Mutations in a nanobody directed at Veillonella precorrin-2 dehydrogenase

Target sequence: MITMALRLAGKRCVVIGGGPVAARRIALFLAEQAKITVVSPRVTPEIEALANSGQIIWHPQPYSETVDLEADFVLLATSDSQLNEQVAQRARSFGALVNRADNRDDCDFTFPASVDIGDLQFAIFTGRVSPRLSRLMKQDLLKRYKPVADILPAFKKLRREVRQLLPTPAERETFWQTYLGEEQLAMIIDGKWKRVEEILNNAISSIRIKP

Starting nanobody (VHH) sequence: DVQLVESGGGLVQAGGSLRVSCAASGRTFSIALMGWFRQAPGKEREFVAAIIWRAGTTYYADSVKGRFTISRDSAKNTVYLQMNSLKPEDTAVYYCAALLGDYDYDYDRRRPLQYWGQGTQVTVSS

Predicted complex (target, then binder):
């Protein structure tokens, strides 16, 4: 499998099934603003609340061959593995990417362990080797890199200033290689952003006063 | 293992304003949505407002639209409900809720998908 970042806003997702597994998948896709339709005669209270608030669409009916599977993604979360397999084949014929809750090996995509820290994102894929190791690595990444995530807004401001002062990509690359190396990353991780920021501001000021 | 603590409830006159807050702690990086529900005496708990944590997209019940505003402070893992133009019908216990987005089948299957606070009382007098 390849690791990708996808924009899901406005993408259409059809979910077949309404149990706890469906609810967890819906929460993931809804967090990225996918357009979600759920087909199930019964749903969890969480799914029902999402439908009643207008965050998703719920069709309170069993799956049938008349269900519209023309979507970007189809999530199959029924307790009936034979149905899930049949619906997966039909969904793929419409060009949808399929995830089956009941069969990992019949999925076009999967959900790796991920940690999101503001605008900073990590995905951890160990395959099926160790969910516990993935969770430990996720916790370690969160702890170690939270200071980096916290300063990204200030860093974006500094990048804009450098871009205005150094018109060529080569000049900008040289600037960042000079002032943002492994030592500066270690300082940011250690919570010493103020010192790194001061060094960067002094360097920017030096550019401005050069004839 | 998310804990939710509401604060800011109280007594207010009709037409007044009140702000309630909910601070999340524990496994907060897993939160996909936060929201508010309310329960008046003798009634079922009803949806009030929700916010998608990363995107900031908001949803409101029709009964509070235009009067209530949900917002968040991501740095503090806190959600707020600003309640304006309060009516006696808004009197209820207000519950904070958090819906988790991640799932690790071997680790999370015994843990709830949705967590609730203990609630904060809001009373609107005539």
């Amino acid at each position: 499998m390849i690791t990708m970042a996808l924009r899901l806003a406005g993408k259409r997702c059809v979910v077949i099934g309404g149990g706890p597994v469906a609810a967890r998948r819906i929460a993931l896709f809804l967090a990225e603003q996918a357009k979600i339709t759920v087909v199930s005669p019964r749903v969890t209270p969480e799914i029902e609340a999402l439908a009643n608030s207008g965050q998703i669409i719920w069709h309170p009916q069993p799956y049938s061959e008349t269900v519209d599977l023309e979507a970007d993604f189809v999530l199959l979360a029924t307790s009936d593995s034979q149905l899930n397999e049949q619906v997966a084949q039909r969904a793929r014929s419409f060009g949808a990417l399929v995830n089956r809750a009941d069969n990992r090996d019949d999925c076009d995509f999967t959900f790796p362990a991920s940690v999101d820290i503001g605008d900073l994102q990590f995905a951890i894929f160990t395959g099926r080797v160790s969910p516990r190791l993935s969770r430990l690595m996720k916790q370690d990444l969160l702890k170690r890199y939270k200071p980096v995530a916290d300063i990204l807004p200030a860093f974006k401001k500094l990048r804009r200033e450098v871009r205005q002062l150094l018109p060529t990509p080569a000049e900008r690359e040289t600037f960042w290689q000079t002032y943002l190396g492994e030592e500066q990353l270690a300082m940011i991780i250690d919570g010493k952003w103020k010192r790194v920021e001061e060094i960067l501001n002094n360097a920017i000021s030096s550019i401005r006063i050069k004839p | 293992d998310v804990q939710l603590v509401e604060s800011g409830g109280g007594l207010v006159q009709a037409g007044g304003s009140l702000r309630v807050s909910c601070a999340a702690s524990g496994r907060t990086f897993s939160i996909a949505l936060m929201g508010w529900f309310r329960q008046a005496p003798g009634k079922e708990r009803e949806f009030v407002a929700a916010i998608i944590w990363r995107a900031g997209t908001t949803y409101y019940a029709d009964s509070v639209k235009g009067r209530f505003t949900i917002s968040r402070d991501s740095a503090k893992n806190t959600v707020y409900l600003q309640m304006n133009s309060l009516k006696p019908e808004d009197t209820a216990v207000y519950y904070c809720a958090a819906l988790l987005g991640d799932y690790d089948y071997d680790y999370d299957r015994r843990r709830p998908l949705q967590y609730w606070g203990q609630g904060t009382q809001v009373t609107v007098s005539s």

The site on precorrin-2 dehydrogenase included a largely nonpolar patch (target Ala27, Leu30, Ala31 and Leu50) and a basic helix bearing target Arg135 and Lys138. All structures and binding effects came from computation, not experiment. Numbering is sequential along each chain rather than by an antibody scheme, and residues belong to the binder unless marked as the target's. The starting nanobody was the first lead.

(1) When Phe29 to Ile and Asp106 to Tyr were introduced, predicted binding was severely impaired. Phe29 in CDR1 had rested against target Leu142, and Asp106 in CDR3 against target Pro131. The variant could not be placed reliably, so neither mutation could be singled out.

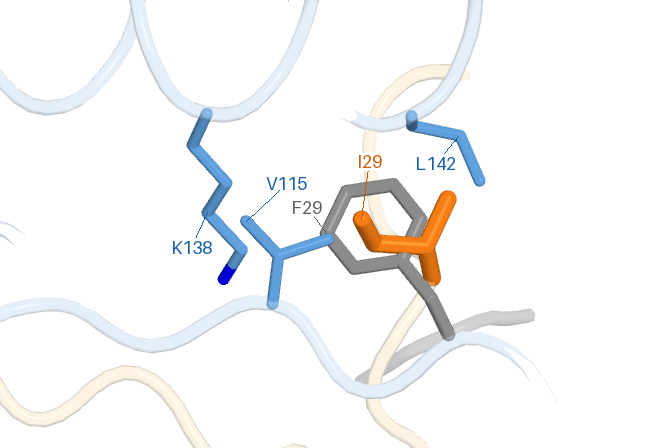
Phe29 to Ile beside target Val115, Lys138 and Leu142, with the old side chain gray, the new one orange and target residues blue. Each close-up shows one of several predicted models, with close polar atoms joined by dashes; the description keeps to bonds found in a majority of the models.

(2) The binder was changed by Phe29 to Tyr and Tyr103 to Asn, and predicted binding was enhanced. Tyr29 kept the contact with target Leu142 and added target Val115. In CDR3, Tyr103 had lain against target Arg24, whereas Asn103 met target Leu28 and Phe111 and hydrogen-bonded to the backbone of target Pro112. A compact amide plausibly suited this exposed backbone, although the mutations were not separated. This design became the current lead.

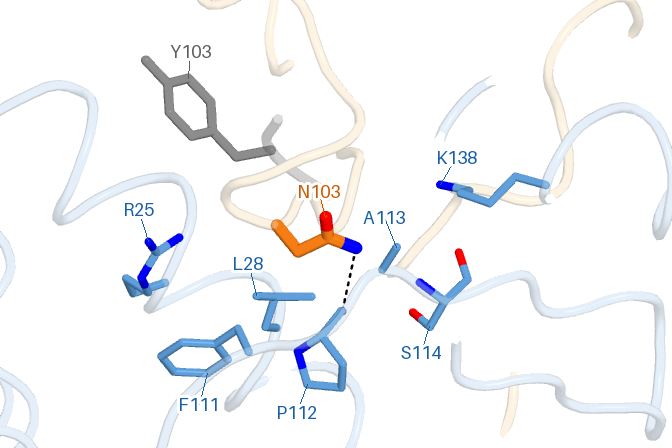
Tyr103 to Asn near target Leu28, Phe111 and Pro112.

(3) For Leu99 to Lys, the computed change in binding was a large decrease. Leu99 in CDR3 had nestled against target Ala27, Glu46 and Leu50, and the variant found no dependable pose. Burying a charge on this mostly nonpolar surface probably cost more than target Glu46 could repay.

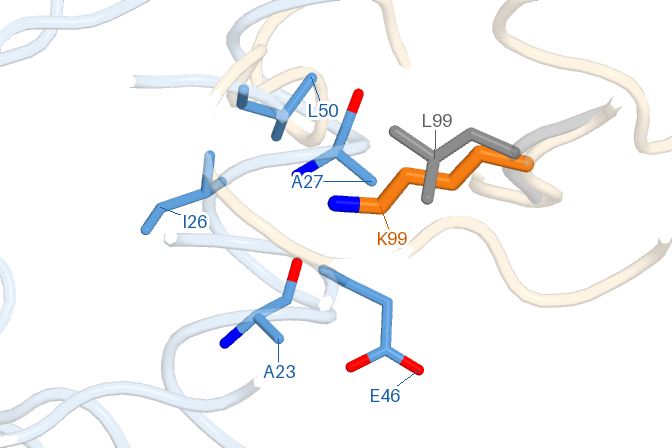
Leu99 to Lys near target Ala27, Glu46 and Leu50, with the variant laid onto the earlier pose.

(4) Against the current lead, the Arg54 to Pro variant lost heavily on predicted affinity. Arg54 in CDR2 had formed salt bridges with target Glu32 and Asp116 and a hydrogen bond to target Gln121. No reliable pose remained. Besides removing these contacts, proline restricts the backbone and may have distorted the loop.

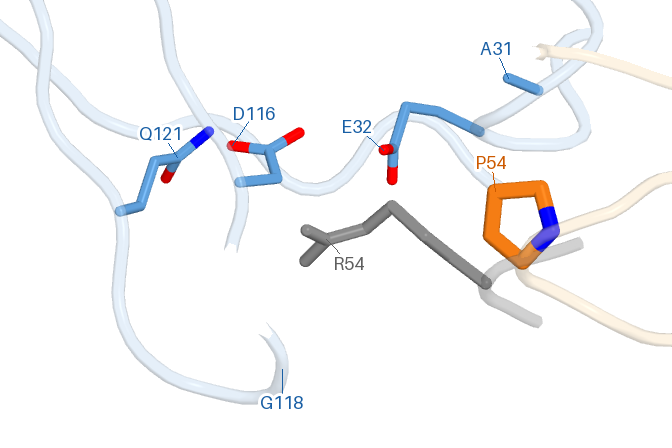
Arg54 to Pro near target Glu32, Asp116 and Gln121.

(5) With Tyr29 to His and Arg54 to Pro, modelled engagement of the target waned sharply. Tyr29 had lain on target Val115 and Leu142, but this variant's position was again uncertain. Proline alone had done comparable damage, so little could be learned about histidine.

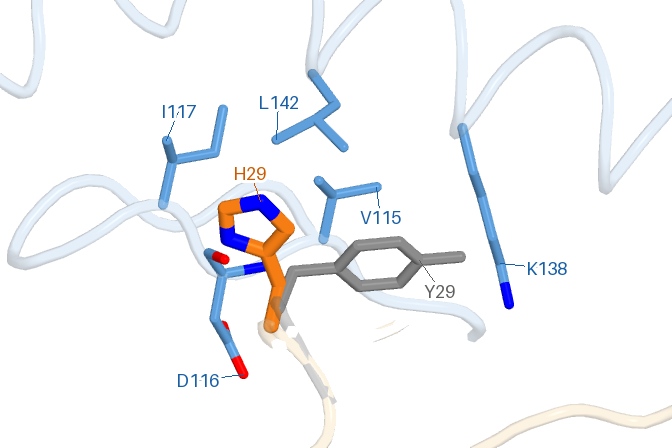
Tyr29 to His near target Val115 and Leu142.

(6) When Leu113 to Tyr was introduced, predicted binding was impaired. Leu113 in CDR3 had touched target Ala23, Arg24 and Glu46, whereas tyrosine kept only the glutamate, to which it hydrogen-bonded. Ala55 and Thr57 also lost target Gln33, and Leu99 lost target Leu50. The larger ring appeared to unseat the binder.

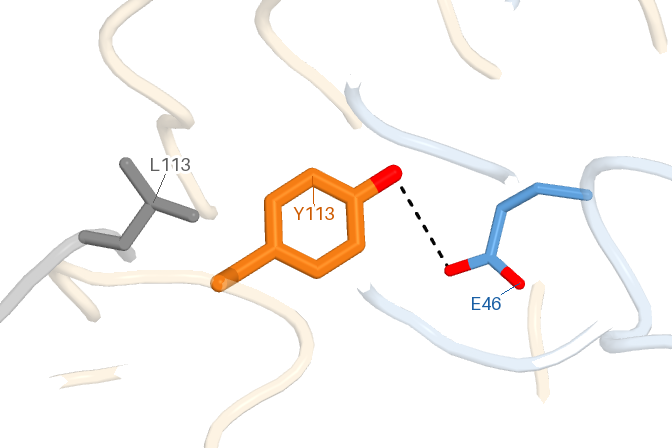
Leu113 to Tyr beside target Glu46, with the old binder laid onto the new pose.

(7) The binder was changed by Asp104 to Ser and Tyr107 to Phe, and weaker predicted binding followed. Neither CDR3 position had held a stable contact in the current lead, and Phe107 made none. Ser104 hydrogen-bonded to target Lys138 and Asn103 to the backbone of target Phe111, while Tyr29 lost target Val115. These contacts did not clearly explain the decline.

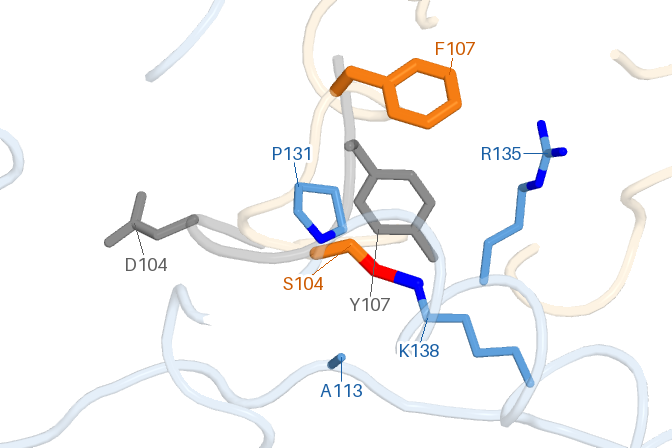
Asp104 to Ser and Tyr107 to Phe near target Arg135 and Lys138, with the old binder laid onto the new pose.

(8) For Gly101 to Ala, the computed change in binding was an increase. Glycine in CDR3 had only grazed target Ala27 and Leu28, and alanine settled against both, although Leu113 lost target Glu46. The methyl group probably filled a small nonpolar gap and may have steadied the loop. This design became the current lead.

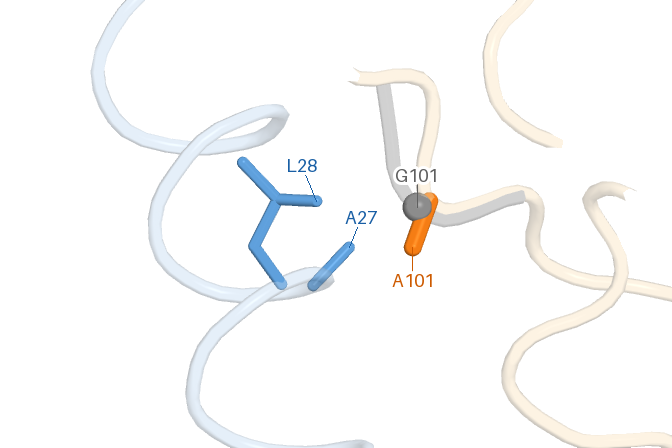
Gly101 to Ala beside target Ala27 and Leu28.

(9) Against the current lead, the Asp104 to Trp variant roughly tied on predicted affinity. Aspartate had brushed target Arg135 and Lys138; tryptophan lay against both, and Tyr105 reached target Pro131. The added packing may have offset the loss of a negative charge near the basic helix. The mutation was not kept.

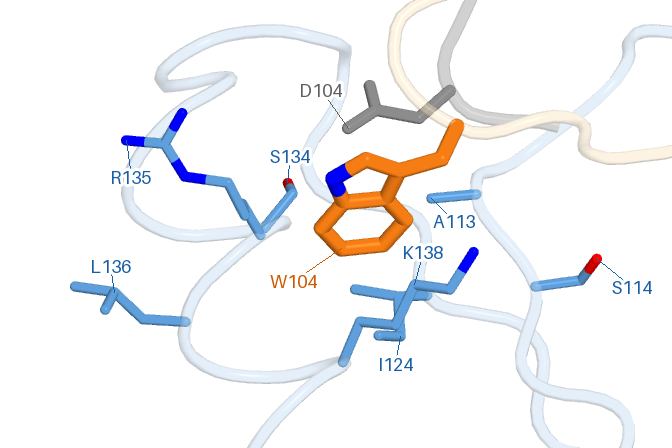
Asp104 to Trp near target Arg135 and Lys138.

(10) With Thr57 to Met and Asp104 to Ser, modelled engagement of the target waned. Thr57 in CDR2 had hydrogen-bonded to target Gln33, which methionine, lacking a hydroxyl, scarcely reached. Ser104 only skimmed target Lys138. Either the lost bond or the lost charge could have been responsible.

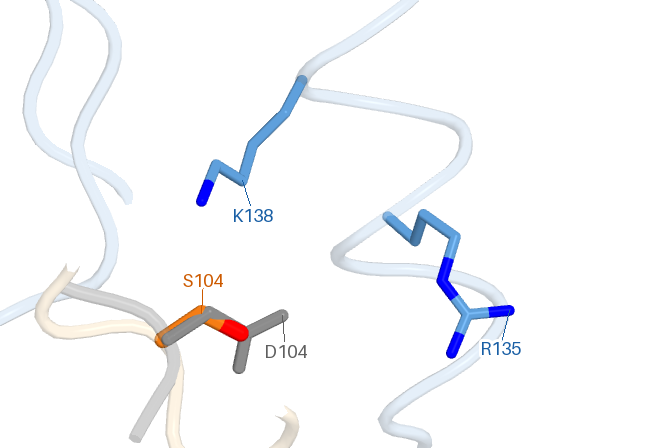
Asp104 to Ser near target Arg135 and Lys138.

(11) When Leu33 to Phe and Asp102 to Pro were introduced, predicted binding was impaired. In CDR1, position 33 moved from target Leu30 to target Leu50. In CDR3, a salt bridge from Asp102 to target Lys138 gave way to a glancing contact with target Leu28. New contacts, including a salt bridge from Asp104 to target Arg25, apparently did not compensate.

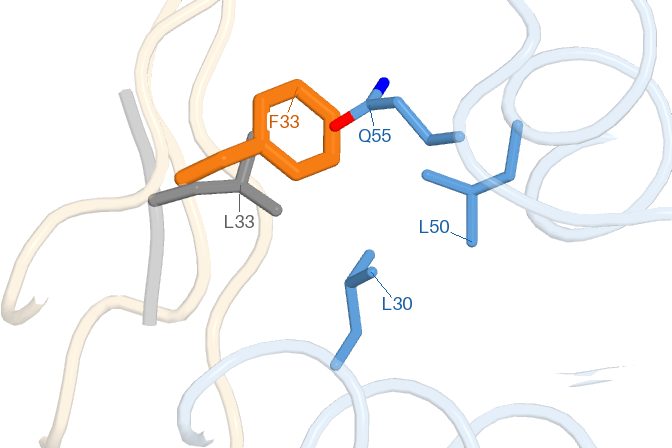
Leu33 to Phe near target Leu30, Leu50 and Gln55.

(12) The binder was changed by Ala50 to Leu and Asp104 to Asn, and predicted binding declined. Ala50 in CDR2 had lightly touched target Gln55, whereas leucine pressed on target Leu50. Asn104 left the basic helix and faintly met target Arg104 and Ala113. The pose shifted, separating Tyr29, Ala55 and Ala101 from target Leu142, Gln33 and Ala27, respectively, perhaps because of the added bulk at position 50.

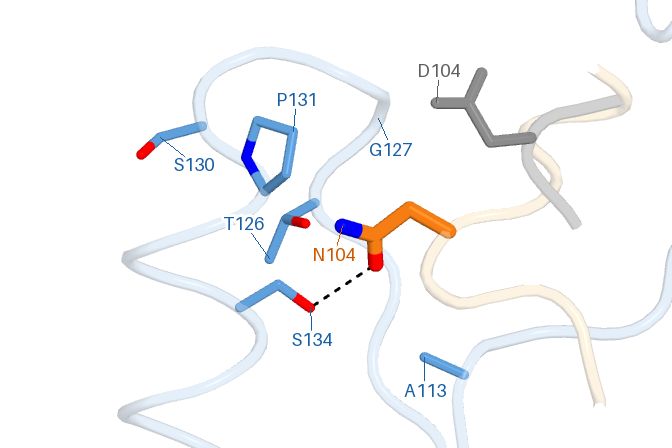
Asp104 to Asn near target Ala113 and Pro131, with the old binder laid onto the new pose.

(13) For Tyr29 to Leu, computed binding was essentially unchanged. Tyrosine had rested on target Leu142, while leucine held no lasting contact. Ala32 and Leu113 gained target Ala27 as Ala101 lost it. The contact at position 29 thus seemed dispensable, and the current lead stood.

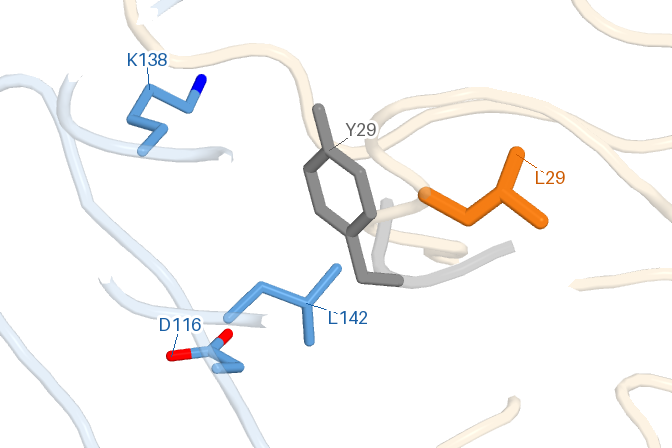
Tyr29 to Leu near target Lys138 and Leu142.

(14) Against the current lead, the variant with Leu33 to Val and Tyr107 to Asp won on predicted affinity. The smaller valine preserved the contact with target Leu30. Tyr107 had lacked a stable partner, but Asp107 formed a salt bridge with target Arg135, and Leu113 regained target Glu46. Charge pairing was a plausible cause, though neither mutation was tested alone. This design became the current lead.

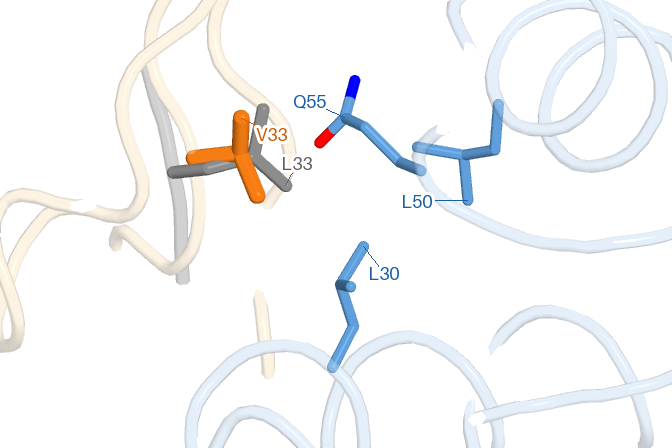
Leu33 to Val near target Leu30, Leu50 and Gln55.

(15) With Tyr29 to Thr and Ala32 to Phe, modelled engagement of the target waned sharply. Thr29 loosened the contact with target Leu142. In CDR1, Ala32 had touched only target Ala31, whereas phenylalanine also covered target Ala27 and Leu30. Val33, Ile52 and Leu99 each lost a contact on that same helix, suggesting that the ring crowded them out.

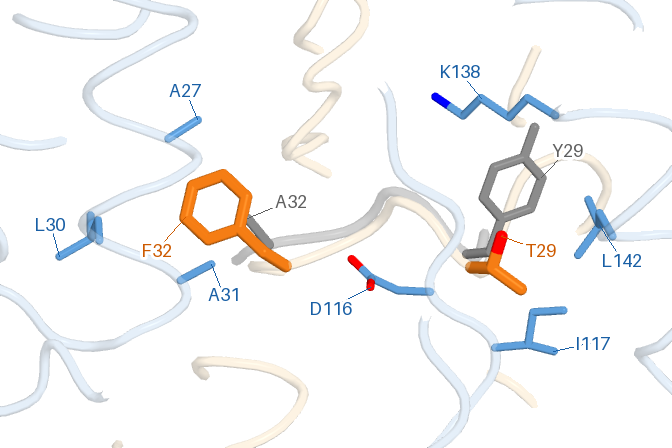
Ala32 to Phe and Tyr29 to Thr near target Ala27, Leu30, Ala31 and Leu142.

(16) When Arg54 to Gly and Leu113 to Ile were introduced, predicted binding hardly changed. Glycine gave up the salt bridge with target Glu32, while isoleucine retained target Ala23, Arg24 and Glu46. Framework Phe37 gained target Ala49, and Gln114 gained target Glu46. Unless these changes masked a loss, proline's earlier harm owed more to its backbone than to the missing arginine. Neither mutation was kept.

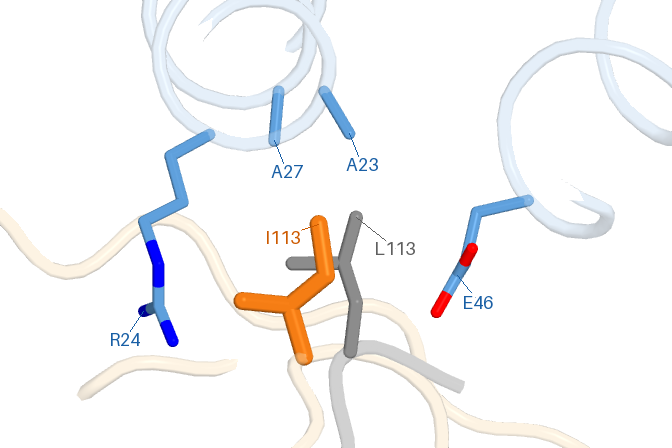
Leu113 to Ile near target Ala23, Arg24, Ala27 and Glu46.

(17) The binder was changed by Tyr29 to Phe, with no appreciable net effect on predicted binding. Phenylalanine did not hold target Leu142, and Asp102 lost its salt bridge with target Lys138; the contacts did not explain the tie. Tolerance of this reversion hinted that Asn103 had driven the gain in design 2. Tyr29 was retained.

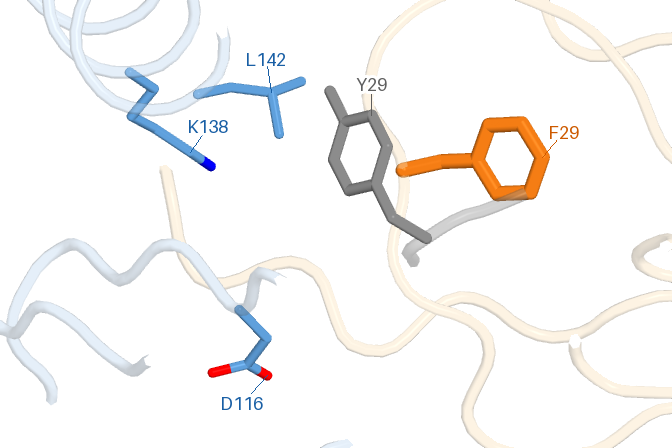
Tyr29 to Phe near target Lys138 and Leu142.

Design 14 was the best overall, carrying Phe29 to Tyr, Leu33 to Val, Gly101 to Ala, Tyr103 to Asn and Tyr107 to Asp. Its interface was modelled with confidence, and its predicted binding far exceeded that of the starting nanobody.

Final sequence: DVQLVESGGGLVQAGGSLRVSCAASGRTYSIAVMGWFRQAPGKEREFVAAIIWRAGTTYYADSVKGRFTISRDSAKNTVYLQMNSLKPEDTAVYYCAALLADNDYDDDRRRPLQYWGQGTQVTVSS

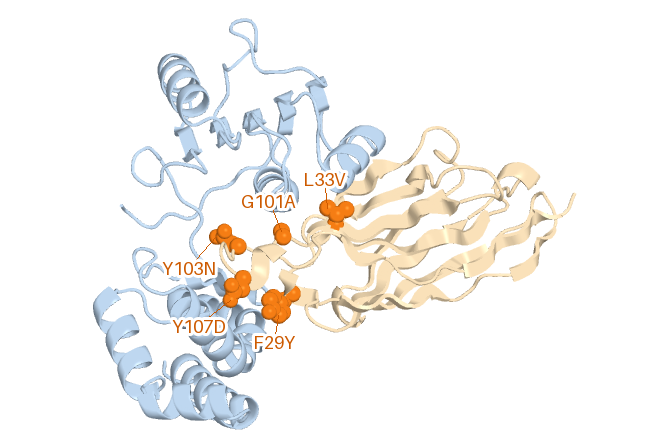
The final complex, with the target pale blue, the binder pale orange and side chains differing from the start as orange spheres.

The predictions favored small or aliphatic side chains at positions 32, 33, 99 and 101, facing target Ala27, Leu28, Leu30, Ala31 and Leu50, with leucine or isoleucine at 113. The best design also used Asn103 to bond with the backbone of target Phe111 and Pro112, Thr57 to bond with target Gln33, and aspartates at 102, 107 and 108 to pair with target Lys138 and Arg135. Position 29 accepted tyrosine, phenylalanine or leucine, and 104 accepted aspartate or tryptophan. Lysine at 99, proline at 54 and tyrosine at 113 were each disfavored. Added bulk at 32, 33 or 50, proline at 102, methionine at 57 and serine or asparagine at 104 also appeared best avoided, although these were tested only alongside other mutations.